Shaping a nanobody against an AlpA family phage regulatory protein

An isoleucine on one of the target's helices sat at the heart of this site, ringed by hydrophobic side chains from the nanobody's framework, CDR2 and CDR3. The target was an AlpA family phage regulatory protein from an unclassified Cellvibrio, or possibly one domain of it. All structures and binding outcomes here were computed, and none was measured in an assay.

Target sequence: MNLKVLRKPEVLATTGWSRSTLHVRIKENLFVPPISLGERAIGFLAHETDAVLAAMISGKSKEQIKALVASLVAQRKNEGATQ

Starting nanobody: QVQLVESGGGPVEAGGSLRLSCAASGRTSDITIMAWFRQAPGKEREFLSVLFLSGGVTSIADSVKGRFTMSRDPAKITVYLQMNGLKPEDTAVYYCAAGPRSAFPFFMRGSGPLDWGQGTQVTVSS

A model of the two together, with the target as the first chain:
């Protein structure tokens, strides 16, 4: 598995969102939550962010994006991560 | 400087198929997103499909889902649009666009400072 990780500034630069906008979208399940990298460090899985961005470009509805986010998060559990 | 060259367009009968290609050359190291759009006479440019090169993530517009499929050549910066079940309303100039991940907002709009190909005409007769 190739798990490229993006830092928050990279995600903000990509989307053009403010930090508060990113936070709200994560809270509303319209973007993927970060992962822990240990020692209080966090990041975002690149393939997950790309999937959400692709859905947005394609004009998917909020409900479709929420479903996608739930699916992506569930896949983290299926790949051996339980935390 | 990036050049995008579309090919594979042309006349086709309704119900038929075409495969469009878009080959990127020049300074391609920053390209991470490639997309297909089309523009019919008198209409605004319409998004069709997007592919993120690094992970192969794709998405396609609901209006062509089930008929159009986007893919890529893993060996080079070339993407394809397979179009099946073509209808007269698919008649348009088809454009390829490319850019870095930071160009995401321009892909959302379908305009702005992206690298665009010259377009290839698809004409579907009834």
């Amino acid at each position: 598995m190739n798990l490229k990780v993006l830092r928050k500034p990279e995600v903000l630069a990509t989307t053009g969102w403010s930090r508060s906008t990113l936070h709200v979208r994560i809270k509303e399940n319209l973007f993927v939550p970060p992962i822990s990298l240990g020692e209080r460090a966090i990041g975002f899985l690149a393939h997950e962010t790309d999937a959400v961005l692709a859905a947005m470009i394609s004009g998917k509805s909020k409900e479709q994006i929420k479903a996608l986010v739930a699916s992506l998060v569930a896949q983290r559990k299926n790949e051996g991560a339980t935390q | 400087q990036v050049q995008l060259v579309e090919s594979g367009g042309g006349p086709v009968e309704a119900g038929g198929s075409l495969r469009l290609s878009c080959a990127a050359s020049g300074r391609t190291s920053d390209i991470t997103i490639m997309a297909w759009f089309r523009q019919a006479p008198g209409k605004e440019r319409e998004f069709l499909s997007v592919l993120f090169l690094s992970g192969g993530v794709t998405s396609i517009a609901d209006s062509v889902k089930g008929r159009f499929t986007m893919s890529r050549d893993p060996a080079k910066i070339t993407v394809y649009l397979q179009m099946n079940g073509l209808k007269p309303e698919d008649t348009a100039v088809y454009y390829c666009a490319a850019g870095p991940r930071s160009a995401f907002p321009f892909f959302m709009r379908g305009s702005g400072p992206l690298d665009w190909g010259q377009g290839t005409q698809v004409t579907v007769s009834s």

Numbering is sequential along each chain, with no antibody scheme applied. The isoleucine was target I57, and binder F47, V50, F52, F104, F107 and M108 packed around it. Toward the edges, binder R101 formed a salt bridge with target D50, and binder D62 formed another with target K60. Every mutation below was made in the binder and judged against the best design so far.

1. S59T in CDR2 was predicted to bind worse. Serine had rested against target A54 and hydrogen bonded to target S58. Threonine kept only the A54 contact, and the neighboring backbone hydrogen bond from binder I60 to target K60 also disappeared. The added methyl group probably disturbed a close fit.

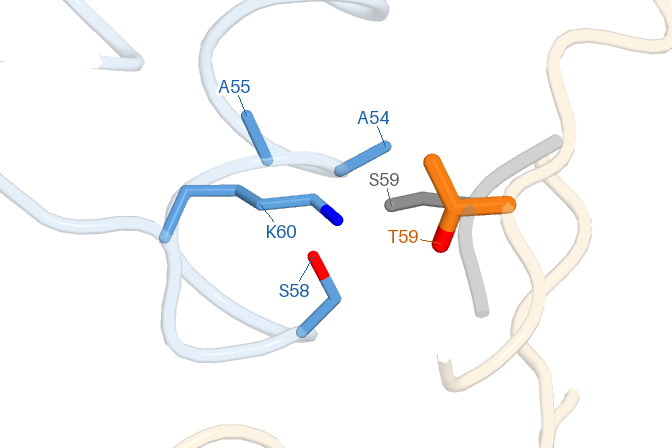
S59T beside target A54, S58 and K60, with the old side chain gray, the new one orange and target residues blue. Only one of the repeated predictions is pictured each time, with dashes for its possible hydrogen bonds; the text follows the consensus of the predictions, so the two can differ.

2. Combining V50A and S54K in CDR2 made predicted binding far worse. Valine had packed against target A54 and I57, while serine had only grazed target D50. Neither replacement held a steady contact, and the hydrogen bonds from binder S59 and I60 were lost. A gap left by the smaller alanine is a plausible cause, though the lysine may have contributed.

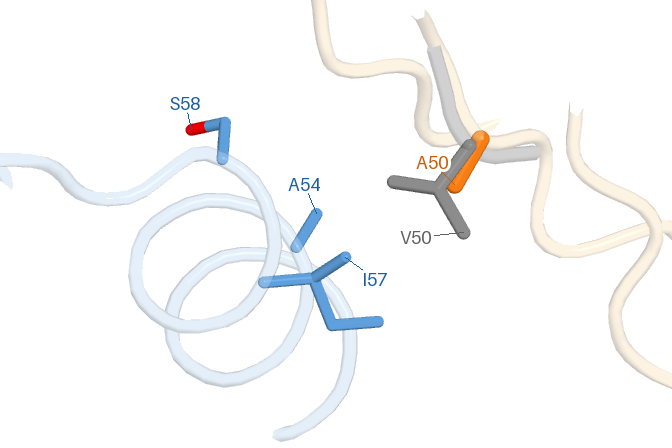
V50A near target A54, I57 and S58.

3. With F104R in CDR3, the nanobody was predicted to bind worse. The ring had nestled among target T14, T15, L53, M56 and I57, whereas arginine merely brushed target T14, T15 and G16. Binder S102 and A103 gained hydrogen bonds to the target T14 backbone and binder F106 reached target I57, but binder M108 lost its packing. This largely nonpolar patch apparently suited a ring better than a charge.

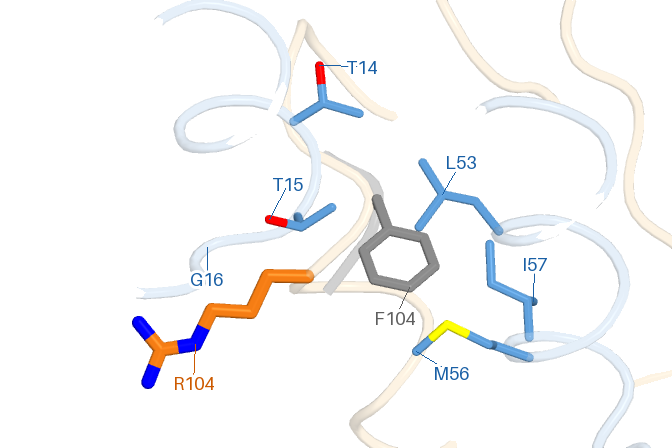
F104R with target T14, T15, G16, L53, M56 and I57.

4. S102D in CDR3 left predicted binding about the same. Serine had skimmed target T14, and aspartate skimmed target A13 and T14. Binder R101 gained a hydrogen bond to target T49 and no longer sat near the like charge of target K4, with no clear benefit. The mutation was not kept.

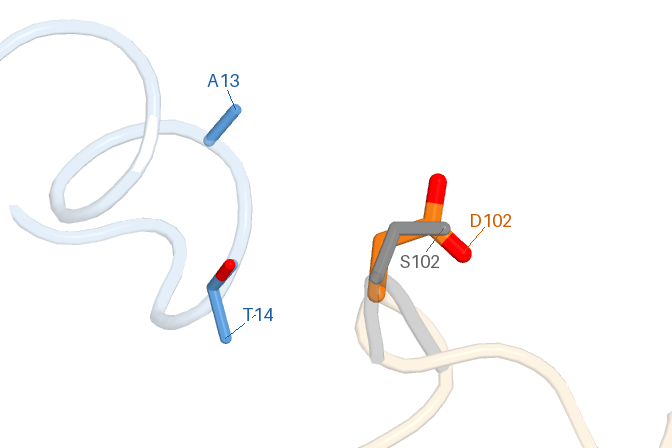
S102D next to target A13 and T14.

5. F52K in CDR2 plus M108V in CDR3 was predicted to bind far worse. F52 had covered target D50, L53, A54 and I57, and M108 had lain against target M56 and I57. The variant could not be placed reliably on the target. Both mutations reduced hydrophobic surface around target I57, so either could have been responsible.

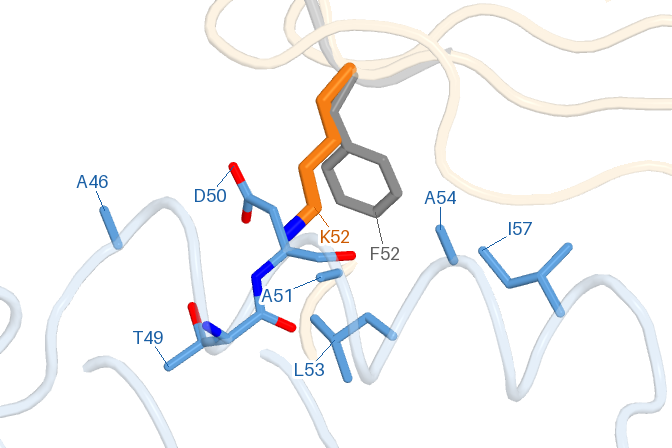
F52K, overlaid on the earlier design's pose, near target D50, L53, A54 and I57.

6. F52L alone gave far worse predicted binding. No dependable binding arrangement emerged, even though leucine is hydrophobic. This suggests that the helix face around the small target A54 needed the broad, flat surface of the phenylalanine ring.

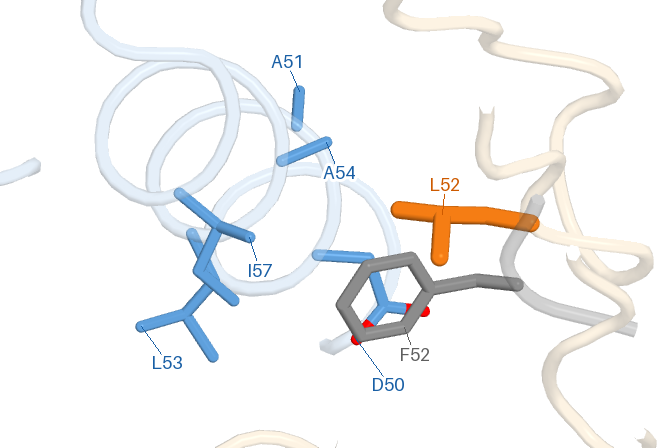
F52L with target D50, L53, A54 and I57.

7. R109G in CDR3 made little difference to predicted binding. Neither residue touched the target consistently, which probably explains why such a drastic chemical change was tolerated. The starting nanobody remained the best design so far.

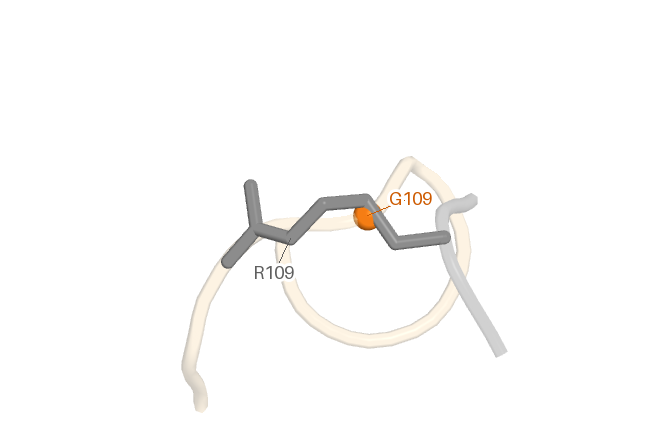
R109G, with no target residue close enough to be drawn.

8. The variant carrying S59L and S102L was predicted to bind far worse. S59 had hydrogen bonded to target S58, while S102 had hardly reached target T14. With the leucines, the complex was too uncertain to read contacts from. Steps 1 and 4 make position 59 the likelier cause, but neither leucine was tested alone.

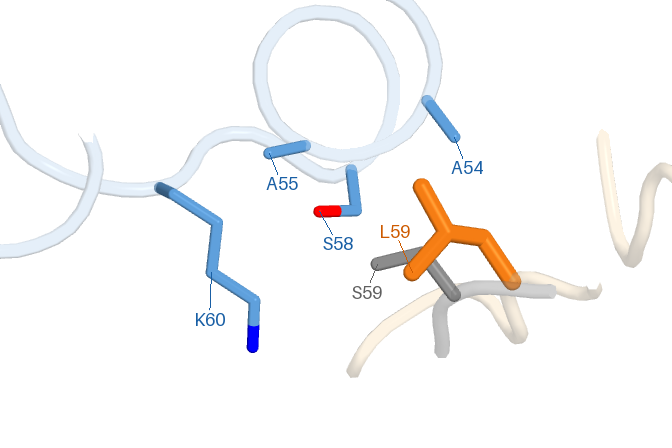
S59L near target A54, S58 and K60.

9. Predicted binding was far worse with S54G in CDR2 and F107V in CDR3. S54 had lightly touched target D50, and F107 had leaned on target I57. The variant had no trustworthy placement. Valine may have been too short to cover the isoleucine, or glycine may have loosened CDR2.

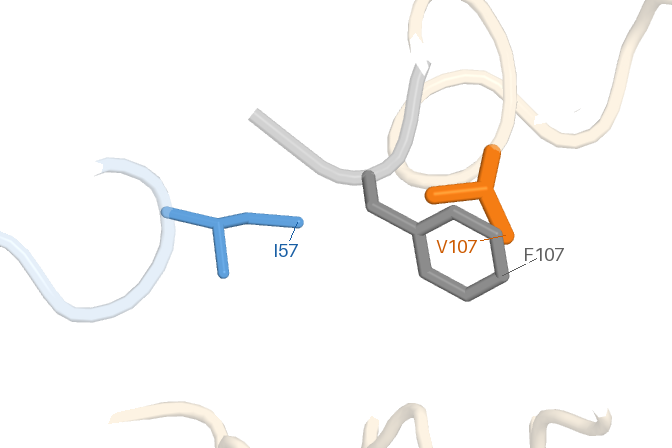
F107V beside target I57.

10. G55S in CDR2 was predicted to bind better. Glycine had made no steady contact, but serine packed against target H47 and D50 and hydrogen bonded to that aspartate. A small hydroxyl donor within reach of a carboxylate likely explains the gain. Binder R101 also changed contacts as in step 4, where that had brought no clear benefit. G55S was carried forward in the best design so far.

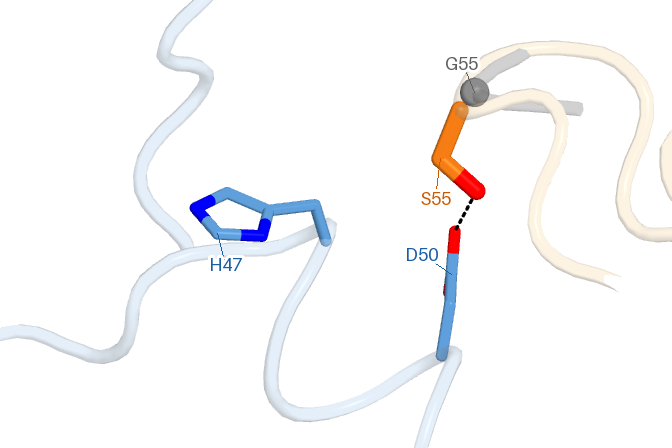
G55S with target H47 and D50.

11. F52Y together with S55N made predicted binding far worse. Both original residues had contacted target D50, F52 by packing and S55 also by a hydrogen bond, and no reliable complex was found once they changed. The tyrosine hydroxyl may have been hard to bury, or asparagine may have fitted poorly beside it.

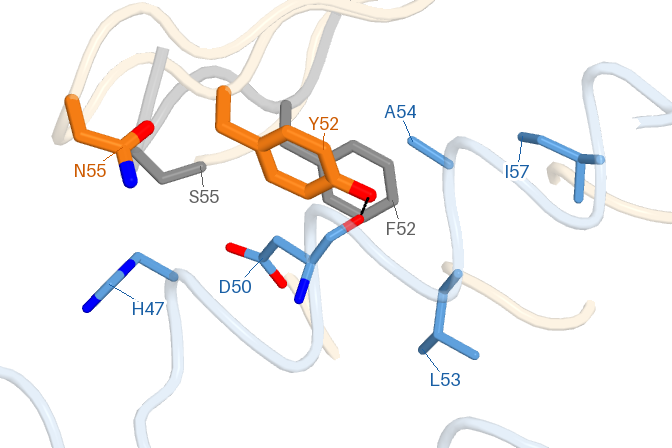
F52Y and S55N near target H47, D50, L53, A54 and I57.

12. With F52E and S59E, the design was predicted to bind far worse. Its position on the target was unresolved. One glutamate replaced the ring next to the negatively charged target D50, and the other replaced the compact partner of target S58, so repulsion, lost packing and crowding were all possible.

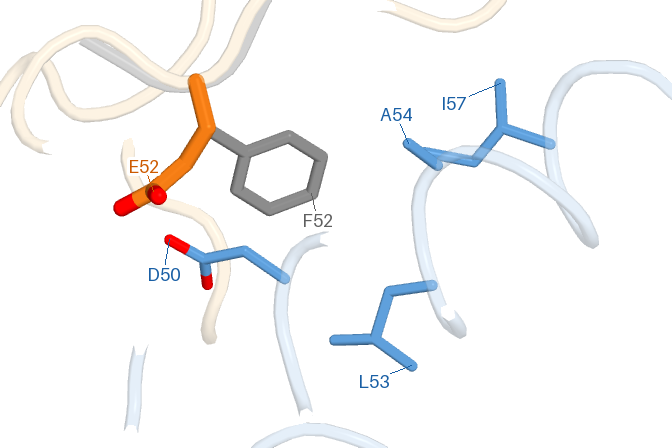
F52E, overlaid on the earlier design's pose, with target D50, L53, A54 and I57.

13. S102N was predicted to bind about as well as the best design so far. Like aspartate earlier, asparagine just grazed target A13 and T14, where serine had grazed only the latter. The position seemed too peripheral for these small polar swaps to matter, and serine stayed.

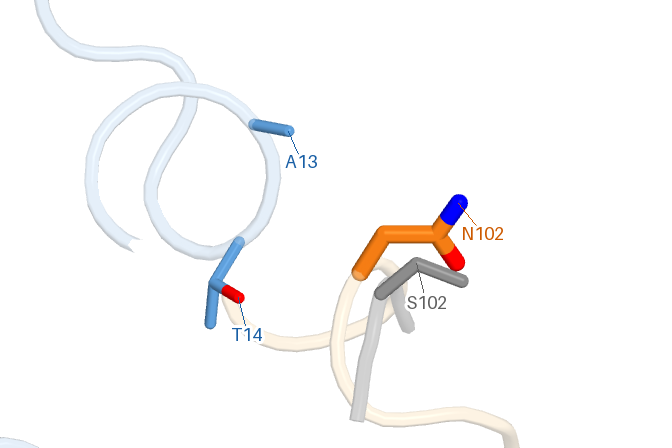
S102N beside target A13 and T14.

14. Pairing S55Y with R101N left predicted binding roughly unchanged. Tyrosine gave up the hydrogen bond to target D50 for one to the target K4 backbone, and packed against target A46 and H47. Asparagine still touched target T14 but lost arginine's links to target T49 and D50. Binder D62 gained a hydrogen bond to target Q64. Gains and losses may have canceled, and neither mutation was kept.

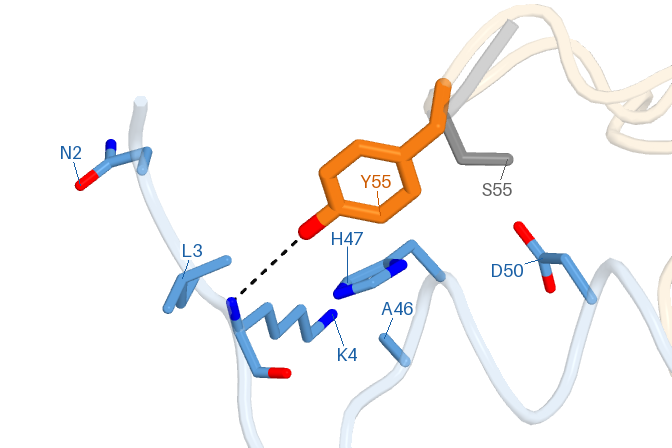
S55Y near target K4, A46, H47 and D50.

15. F52R with S102A was predicted to bind far worse. No convincing placement remained from which to read new contacts. Since S102 had scarcely met target T14, suspicion falls mainly on putting a charge where F52 had covered target L53, A54 and I57.

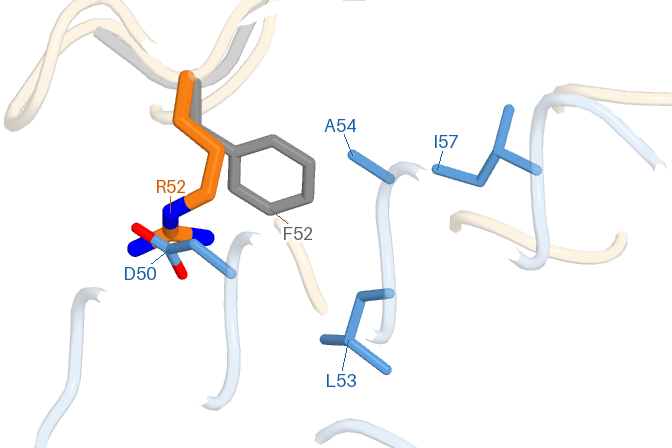
F52R, overlaid on the earlier design's pose, beside target D50, L53, A54 and I57.

16. After P105V in CDR3, predicted binding was much the same. Proline had made glancing contact with target T14 and valine made no steady contact, so apparently little was lost. Proline was retained.

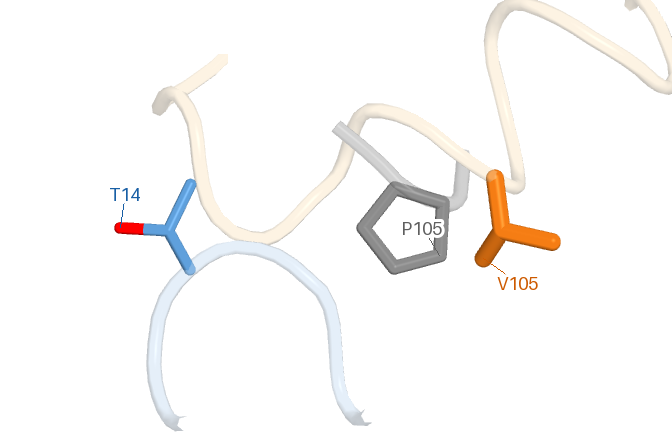
P105V near target T14.

17. R101Q and F107E together gave far worse predicted binding. Arginine had engaged target T14, T49 and D50, and the ring had covered target I57. The variant's own contacts could not be established. Step 14 had tolerated losing the salt bridge, albeit with new contacts elsewhere, so a carboxylate facing the isoleucine seems the likelier problem.

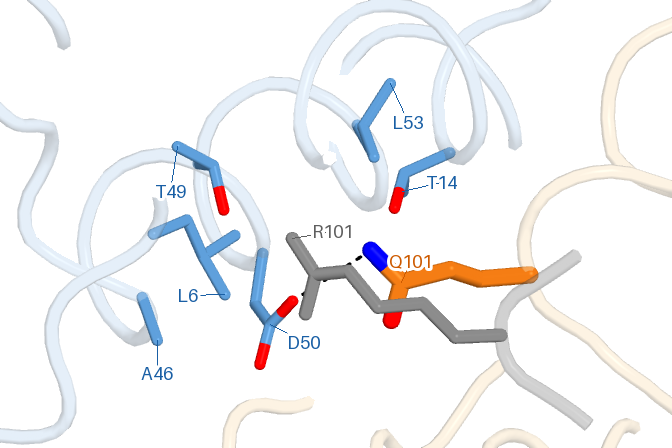
R101Q with target T14, T49, D50 and L53.

18. R101K combined with F104W was predicted to bind better. Lysine lost the hydrogen bond to target T49, but kept the target T14 contact and D50 salt bridge and added packing against target L53. Tryptophan preserved the ring's contacts with target T15, L53, M56 and I57 and added a hydrogen bond to the target T15 backbone, presumably through its indole NH. Their separate contributions were unknown, and both entered the best design so far.

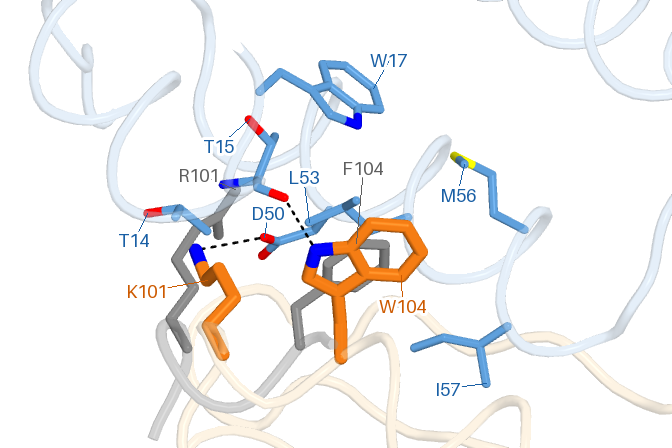
F104W and R101K among target T14, T15, D50, L53, M56 and I57.

19. S59R was predicted to bind far worse. Arginine lay against target A54 and S58 without serine's hydrogen bond, and binder I60 lost its backbone hydrogen bond to target K60, as in step 1. The larger side chain probably pushed this edge of the interface apart, and it was discarded.

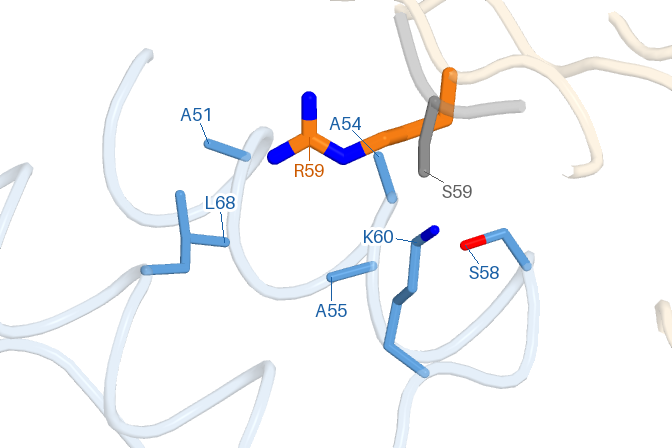
S59R near target A54, A55, S58 and K60.

The best design overall carried G55S, R101K and F104W. It was predicted to bind far better than the starting nanobody, with a confidently modeled interface.

Final nanobody: QVQLVESGGGPVEAGGSLRLSCAASGRTSDITIMAWFRQAPGKEREFLSVLFLSSGVTSIADSVKGRFTMSRDPAKITVYLQMNGLKPEDTAVYYCAAGPKSAWPFFMRGSGPLDWGQGTQVTVSS

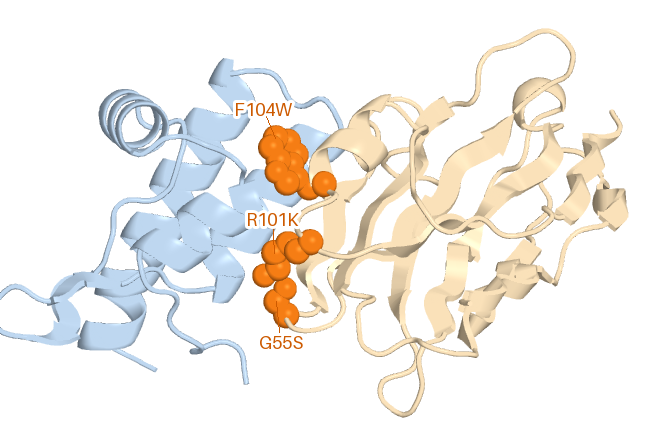
The whole final complex, with the target pale blue, the binder pale orange and the side chains that differ from the start as orange spheres.

For this target, the predictions favored a hydrophobic collar around target I57, built from binder F47, V50, F52, W104, F107 and M108. Binder position 52 did best with phenylalanine, and even leucine was a poor substitute. Position 104 favored an aromatic ring over arginine. The case for keeping bulk at binder positions 50, 107 and 108 was less direct, since they changed only in pairs.

Around that collar, the favored binder met target D50 with a serine at 55 and a lysine at 101, although the salt bridge was not indispensable. At the opposite edge, it kept the small S59 for target S58, with binder I60 and D62 holding target K60. Binder positions 102, 105 and 109 tolerated the single mutations tried but offered no gain. The predictions argued against shrinking the collar's side chains, placing charges among them, or enlarging the serine at binder position 59.